Student: The target is a bacterial GIY-YIG domain-containing protein: MWHVYILKTKNGKLYTGITKDLTRRMRQHNSGNGGRFTRAFGFKKLLYSEIQPTRSHALKRESQIKTWPRNKKLTLVSKSPHPRKNS

The starting minibinder is: SEEEEARERLKDEITNLLVKAYDVFLDLKEAKEGPEEYLREIREILREAEEALRRGKMPREYPEGKEDIREMVERWRESQ

This is the structural model for those sequences.
């Protein structure tokens, strides 16, 4: 089971990635342990996630999403299945 | 300026590639099998970053000290 996710960086950019453990990956992005460039590109907010059955499916989905313009990615985010209290 | 915008776009492209390589490295750290596949993915990402630098017309210097970086990349490729 693999997650495909979109997060908003501190620079306001949208980043798409994949992981087996979304909670652990978000901590890693938020910690700044990757040095100067990861601190500057760091995590501000997780916007979207979905589950894929294999790494191969997740990679294909990631690649598809990365080709999208920003507004299309934000449209996907607005249809997120995650229950959210803040908006 | 057009030059500043091109430099910022190149910096964004390189940054995105390096973050992706870092994500693959995190997957490698969690993997029990197949480190060669993750290393191959990282190598491909770094090759893409080098190609982006070439296309982006980053200033290239031919000073003596700068060749060390290129030799390091070549040694890394040969050790795979």
């Amino acid at each position: 089971m693999w997650h495909v996710y979109i997060l908003k960086t501190k620079n306001g950019k949208l980043y798409t990635g994949i992981t087996k453990d979304l909670t652990r990956r978000m901590r890693q992005h938020n910690s700044g342990n990757g040095g100067r460039f990861t601190r500057a590109f760091g995590f501000k907010k997780l916007l979207y996630s979905e589950i894929q059955p294999t790494r191969s499916h997740a990679l294909k989905r990631e690649s598809q999403i990365k080709t999208w313009p920003r507004n299309k990615k934000l449209t996907l985010v607005s249809k997120s299945p995650h229950p959210r209290k803040n908006s | 300026s057009e030059e500043e915008e091109a430099r910022e776009r190149l910096k964004d492209e390189i940054t995105n590639l390096l973050v992706k390589a870092y994500d693959v490295f995190l997957d490698l750290k969690e993997a029990k099998e197949g480190p060669e596949e993750y290393l191959r993915e990282i190598r491909e990402i770094l090759r893409e970053a080098e190609e982006a630098l070439r296309r982006g017309k980053m200033p290239r210097e031919y000073p003596e000290g700068k060749e060390d970086i290129r030799e390091m990349v070549e040694r890394w490729r040969e050790s795979q």

Tutor: Every structure here, like every gain or loss in binding, is a computational estimate rather than a measurement.

Student: How would you categorise the binder mutations V19L+D27L: affinity-enhancing, reducing or neutral?

Tutor: Affinity-reducing, by prediction. In helix 1, they enlarge a hydrophobic side chain and remove a negative charge. Neither the start nor this candidate has a reliable placement on the target, so contacts cannot explain the result. The start remains the baseline.

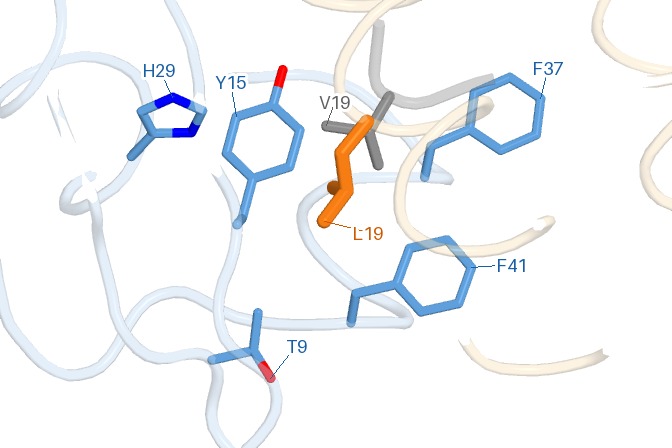
V19L near target Y15, F37 and F41, with the old side chain gray, the new one orange and target residues blue. Dashes in these pictures mark polar contacts in a single prediction; the discussion ignores those that don't recur across predictions.

Student: Is D23V likely to reinforce the interaction?

Tutor: No, it likely undermines it. A helix 1 carboxylate gives way to a branched hydrophobic group, but the binding geometry remains too uncertain to say why that hurts.

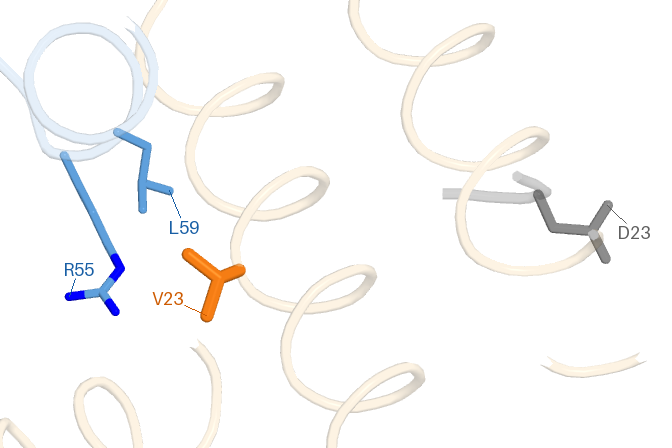
D23V with target R55 and L59, the old binder overlaid on the new pose.

Student: Does D23M+E30Y outperform the baseline at binding?

Tutor: No, it is predicted to underperform. Two helix 1 acids become larger, uncharged residues, again without a dependable pose to interpret.

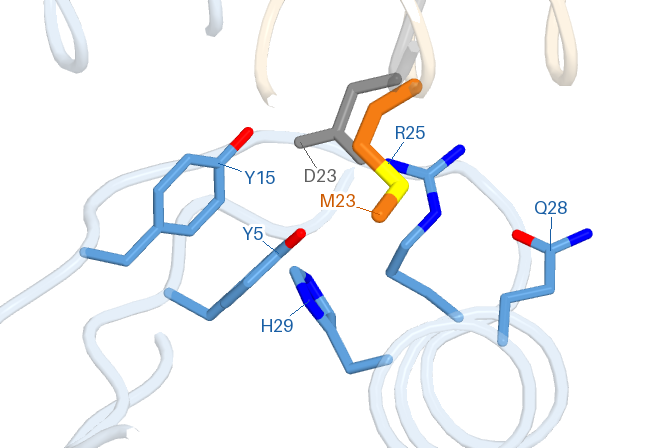
D23M with target Y5, Y15, R25 and H29.

Student: Which category fits N16Q?

Tutor: Strongly affinity-enhancing in the predictions, and it becomes the baseline. The binder now settles into a credible pose. Glutamine extends this helix 1 amide by one methylene, yet only grazes target L14 and Y15. Extra reach may help, though such light contact hardly explains so large a gain.

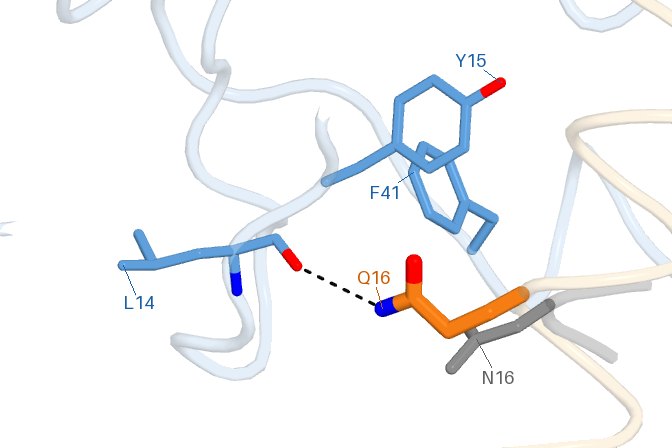
N16Q with target L14, Y15 and F41.

Student: Should Y22I strengthen the interaction?

Tutor: No, it likely weakens it greatly. The helix 1 tyrosine rests against target G34, F37 and T38, while isoleucine keeps only F37. Binder D27 also loses its salt bridge to target R55. The broad ring probably covers this patch better than a short, branched chain.

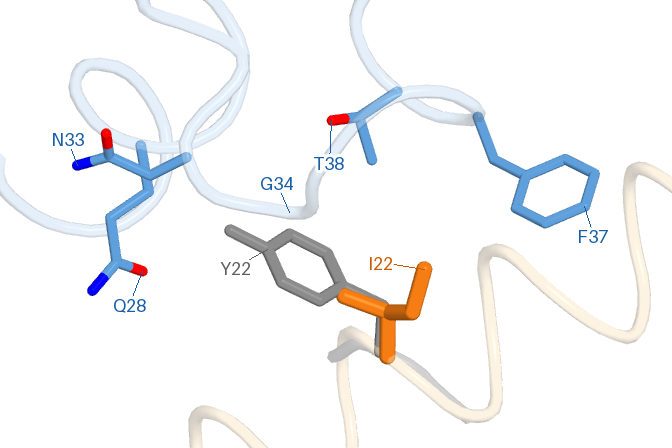
Y22I with target G34, F37 and T38.

Student: Does E37R+E64D bind better than the baseline?

Tutor: No, predicted binding is far worse, and the pose becomes uncertain. Binder E37, in helix 2, has no consistent target contact, whereas E64, in helix 3, forms a salt bridge with target R36. Either the charge reversal or the shorter acid could be responsible.

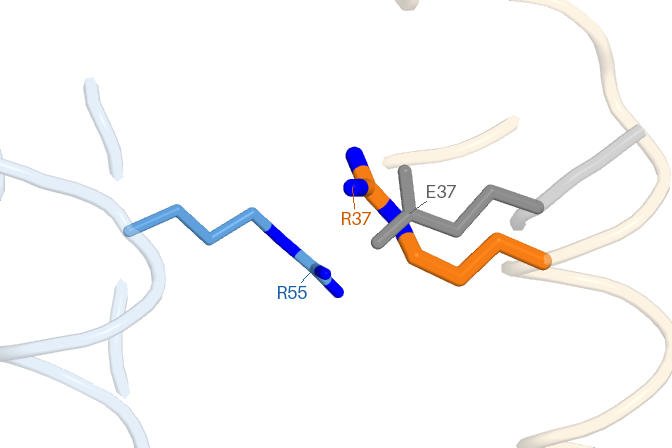
E37R with target R55.

Student: How does Y22L+D27L classify?

Tutor: As sharply reducing computed affinity, with no trustworthy pose left. Helix 1 gives up both the ring lying on target G34, F37 and T38 and the acid pairing with target R25 and R55. Leucine offers neither aromaticity nor charge, so both losses may matter.

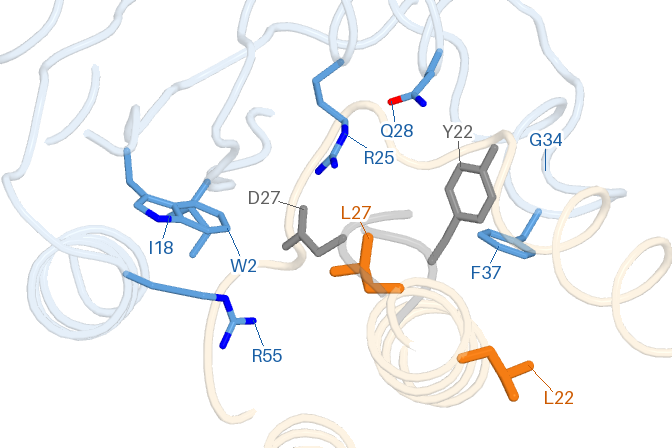
Y22L+D27L overlaid on the earlier pose, with target R25, G34, F37 and R55.

Student: Is Y38F+E64D likely to reinforce binding?

Tutor: No, it likely undermines it severely, leaving the placement unresolved. Binder Y38, in helix 2, leans on target R55 and loses its hydroxyl, while the acid facing target R36 shortens. Their effects cannot be separated.

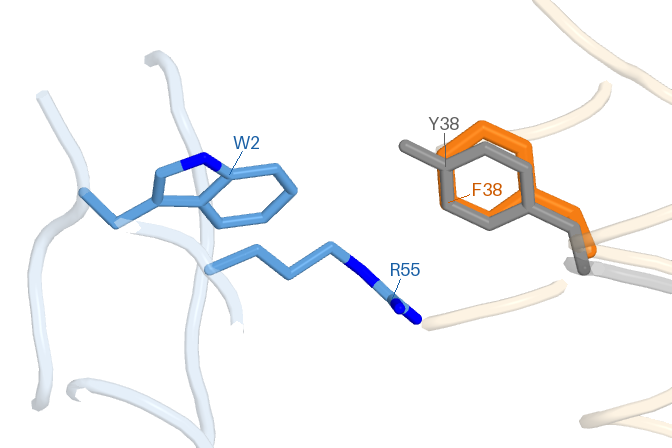
Y38F with target W2 and R55.

Student: Does V19L+K20S beat the baseline?

Tutor: No, it falls far behind in predicted binding and has no settled pose. In the baseline's helix 1, V19 nestles against target Y15, F37 and F41, and K20 pairs with target E62. Leucine may crowd the aromatics, and serine cannot supply the salt bridge.

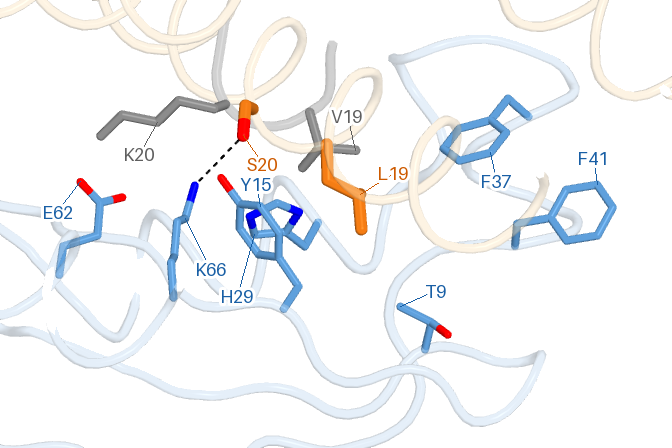
V19L+K20S with target Y15, F37, F41 and E62.

Student: Is Q16I enhancing, reducing or neutral?

Tutor: Strongly reducing for modelled affinity. Glutamine's light touch on target L14 and Y15 gives way to an unreliable pose. Since asparagine also fares poorly, this position seems to need both length and a polar tip.

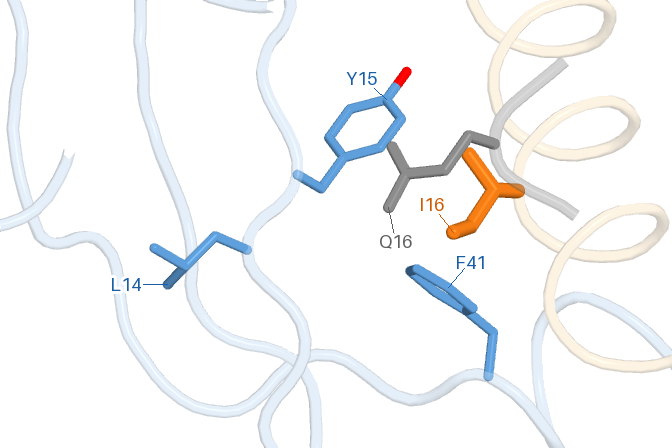
Q16I with target L14, Y15 and F41.

Student: Would G65A+E71R reinforce the interaction?

Tutor: Yes, it likely would, and both helix 3 mutations join the baseline. Glycine only brushes target F37, whereas alanine sits against F37 and F41 and generally stabilises helices. Binder E71 has no lasting contact, and arginine there approaches target R36, a potential repulsion. Elsewhere, binder E8 gains a salt bridge to target K13, though some packing is lost. Alanine is the more plausible contributor, but no candidate isolates it.

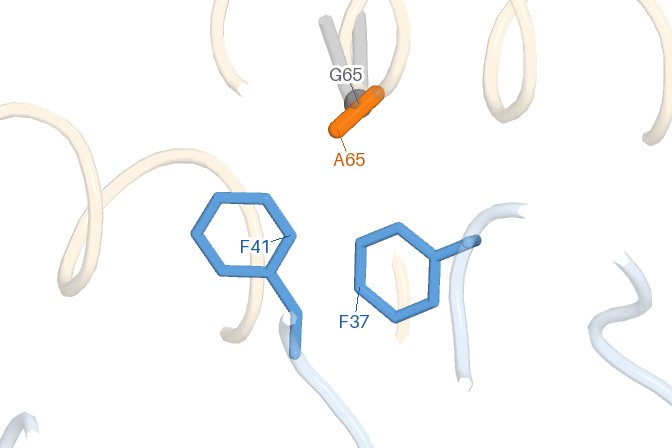
G65A with target F37 and F41, the old binder overlaid on the new pose.

Student: Does K11W+V19Y outperform that baseline?

Tutor: No, it is expected to bind far worse. In helix 1, tryptophan loses lysine's contact with target K13. Tyrosine keeps target Y15 and F41, adds L7, T9, H29 and F37, and hydrogen-bonds to the F41 backbone. However, binder Q16 loses the hydrogen bond to the target T16 backbone and the packing against target K66 that it has in this baseline. The added bulk may displace its neighbours.

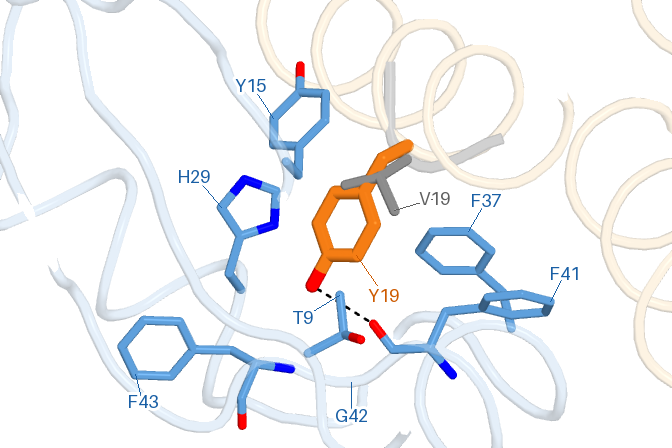
V19Y with target T9, Y15, H29, F37 and F41.

Student: Where does E30W+E64D fall?

Tutor: It greatly reduces predicted affinity. Binder E30 forms a salt bridge with target R24 and a hydrogen bond with target Q28, while tryptophan merely skims Q28. Either acid at binder position 64 touches target R36. That suggests the lost polar contacts matter, without clearing E64D.

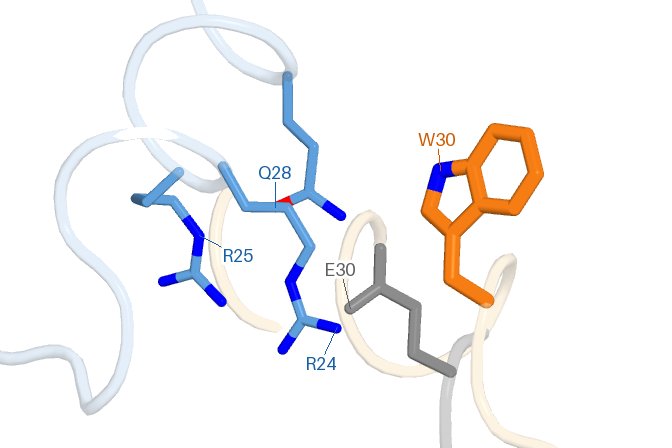
E30W with target R24, R25 and Q28.

Student: Is T15E+E64D likely to strengthen binding?

Tutor: No, it likely weakens it. Position 15, in helix 1, keeps target F41 but loses target K13. Binder D64 gains a salt bridge to target R36, yet binder E8 loses its own to K13, and Q16 lets go of target T16 and K66. Those losses may outweigh the gains.

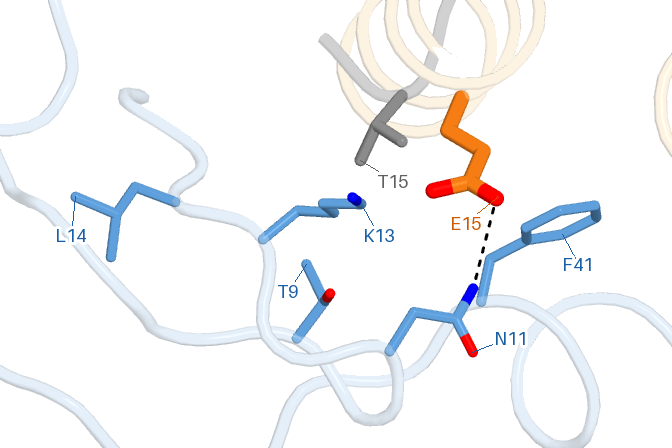
T15E with target K13 and F41.

Student: Does P63F+R77L outperform the baseline?

Tutor: Yes, it is predicted to bind better, and both mutations are kept. Neither helix 3 position consistently touches the target, before or after, although binder E61 gains a hydrogen bond to target N11. Replacing proline might adjust the nearby backbone, but direct contacts do not explain the gain.

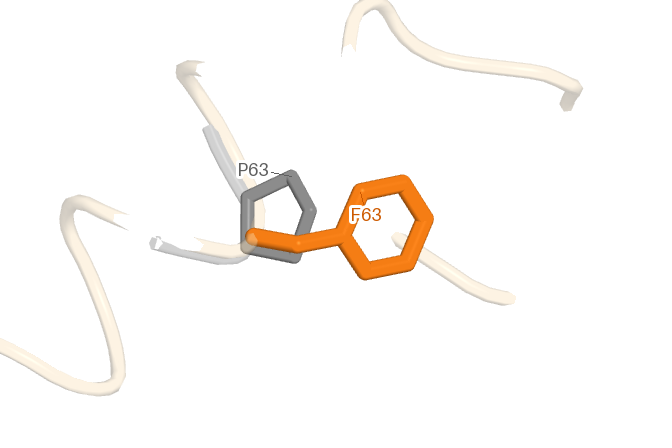
P63F, with no target residue near enough to draw.

Student: How would you categorise T15E alone?

Tutor: Strongly affinity-reducing, by prediction. Threonine lies against target K13 and F41; glutamate forms a salt bridge with K13 and touches F37 and F41. Yet binder Q16 again loses target T16 and K66. Both T15E candidates suggest that a longer, charged side chain beside these aromatics disturbs the neighbouring contacts.

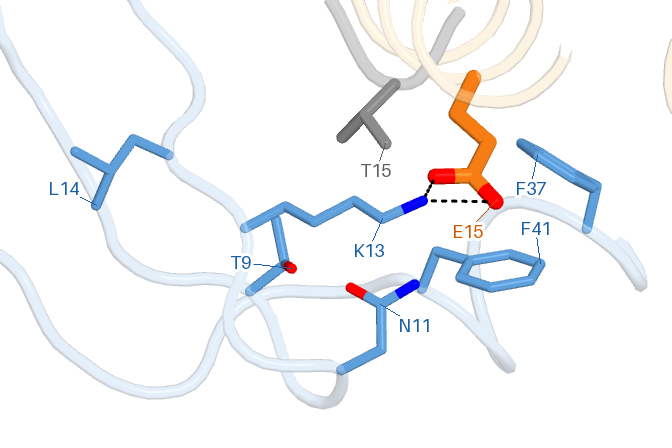
T15E with target K13, F37 and F41.

Student: Which design is best overall?

Tutor: The one carrying N16Q+P63F+G65A+E71R+R77L, predicted to bind far better than the start: SEEEEARERLKDEITQLLVKAYDVFLDLKEAKEGPEEYLREIREILREAEEALRRGKMPREYFEAKEDIRRMVERWLESQ

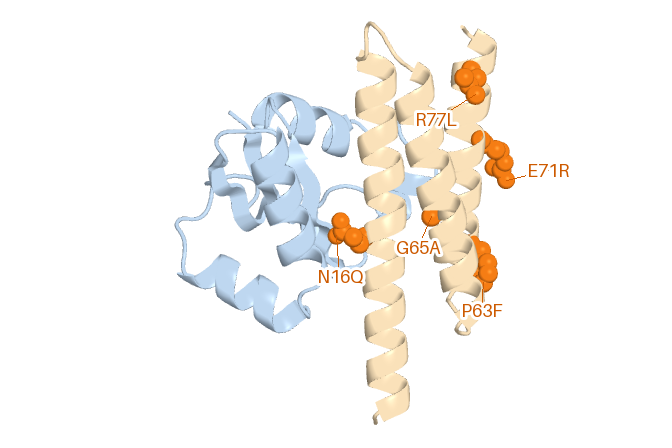
The final complex, with the target pale blue, the binder pale orange and mutated side chains as orange spheres.

Student: What does this target want from a binder?

Tutor: The predictions favor helices 1 and 3 covering target Y15, F37 and F41. The binder uses compact T15, V19 and A65, aromatic Y22 and Y62, and hydrophobic L18, I69 and M72. Glutamine at binder position 16 reaches the target T16 backbone.

Around that core, they favor complementary charges: binder E8 and D12 for target K13, binder D23, D27 and E30 for the target's R24 and R25 patch, binder E64 and D68 for target R36, and binder K20 for target E62. Binder D23 also hydrogen-bonds to target Y5, Y15 and H29.

They disfavor losing the ring at 22, shortening the amide or using isoleucine at 16, placing glutamate at 15, and making the acids at 23, 27 or 30 hydrophobic. Enlarging 19 and shortening 64 also look risky, although these, like the mutations at 27 and 30, appear only in combinations. Extra contacts seem to help little when they cost the binder its hold through Q16.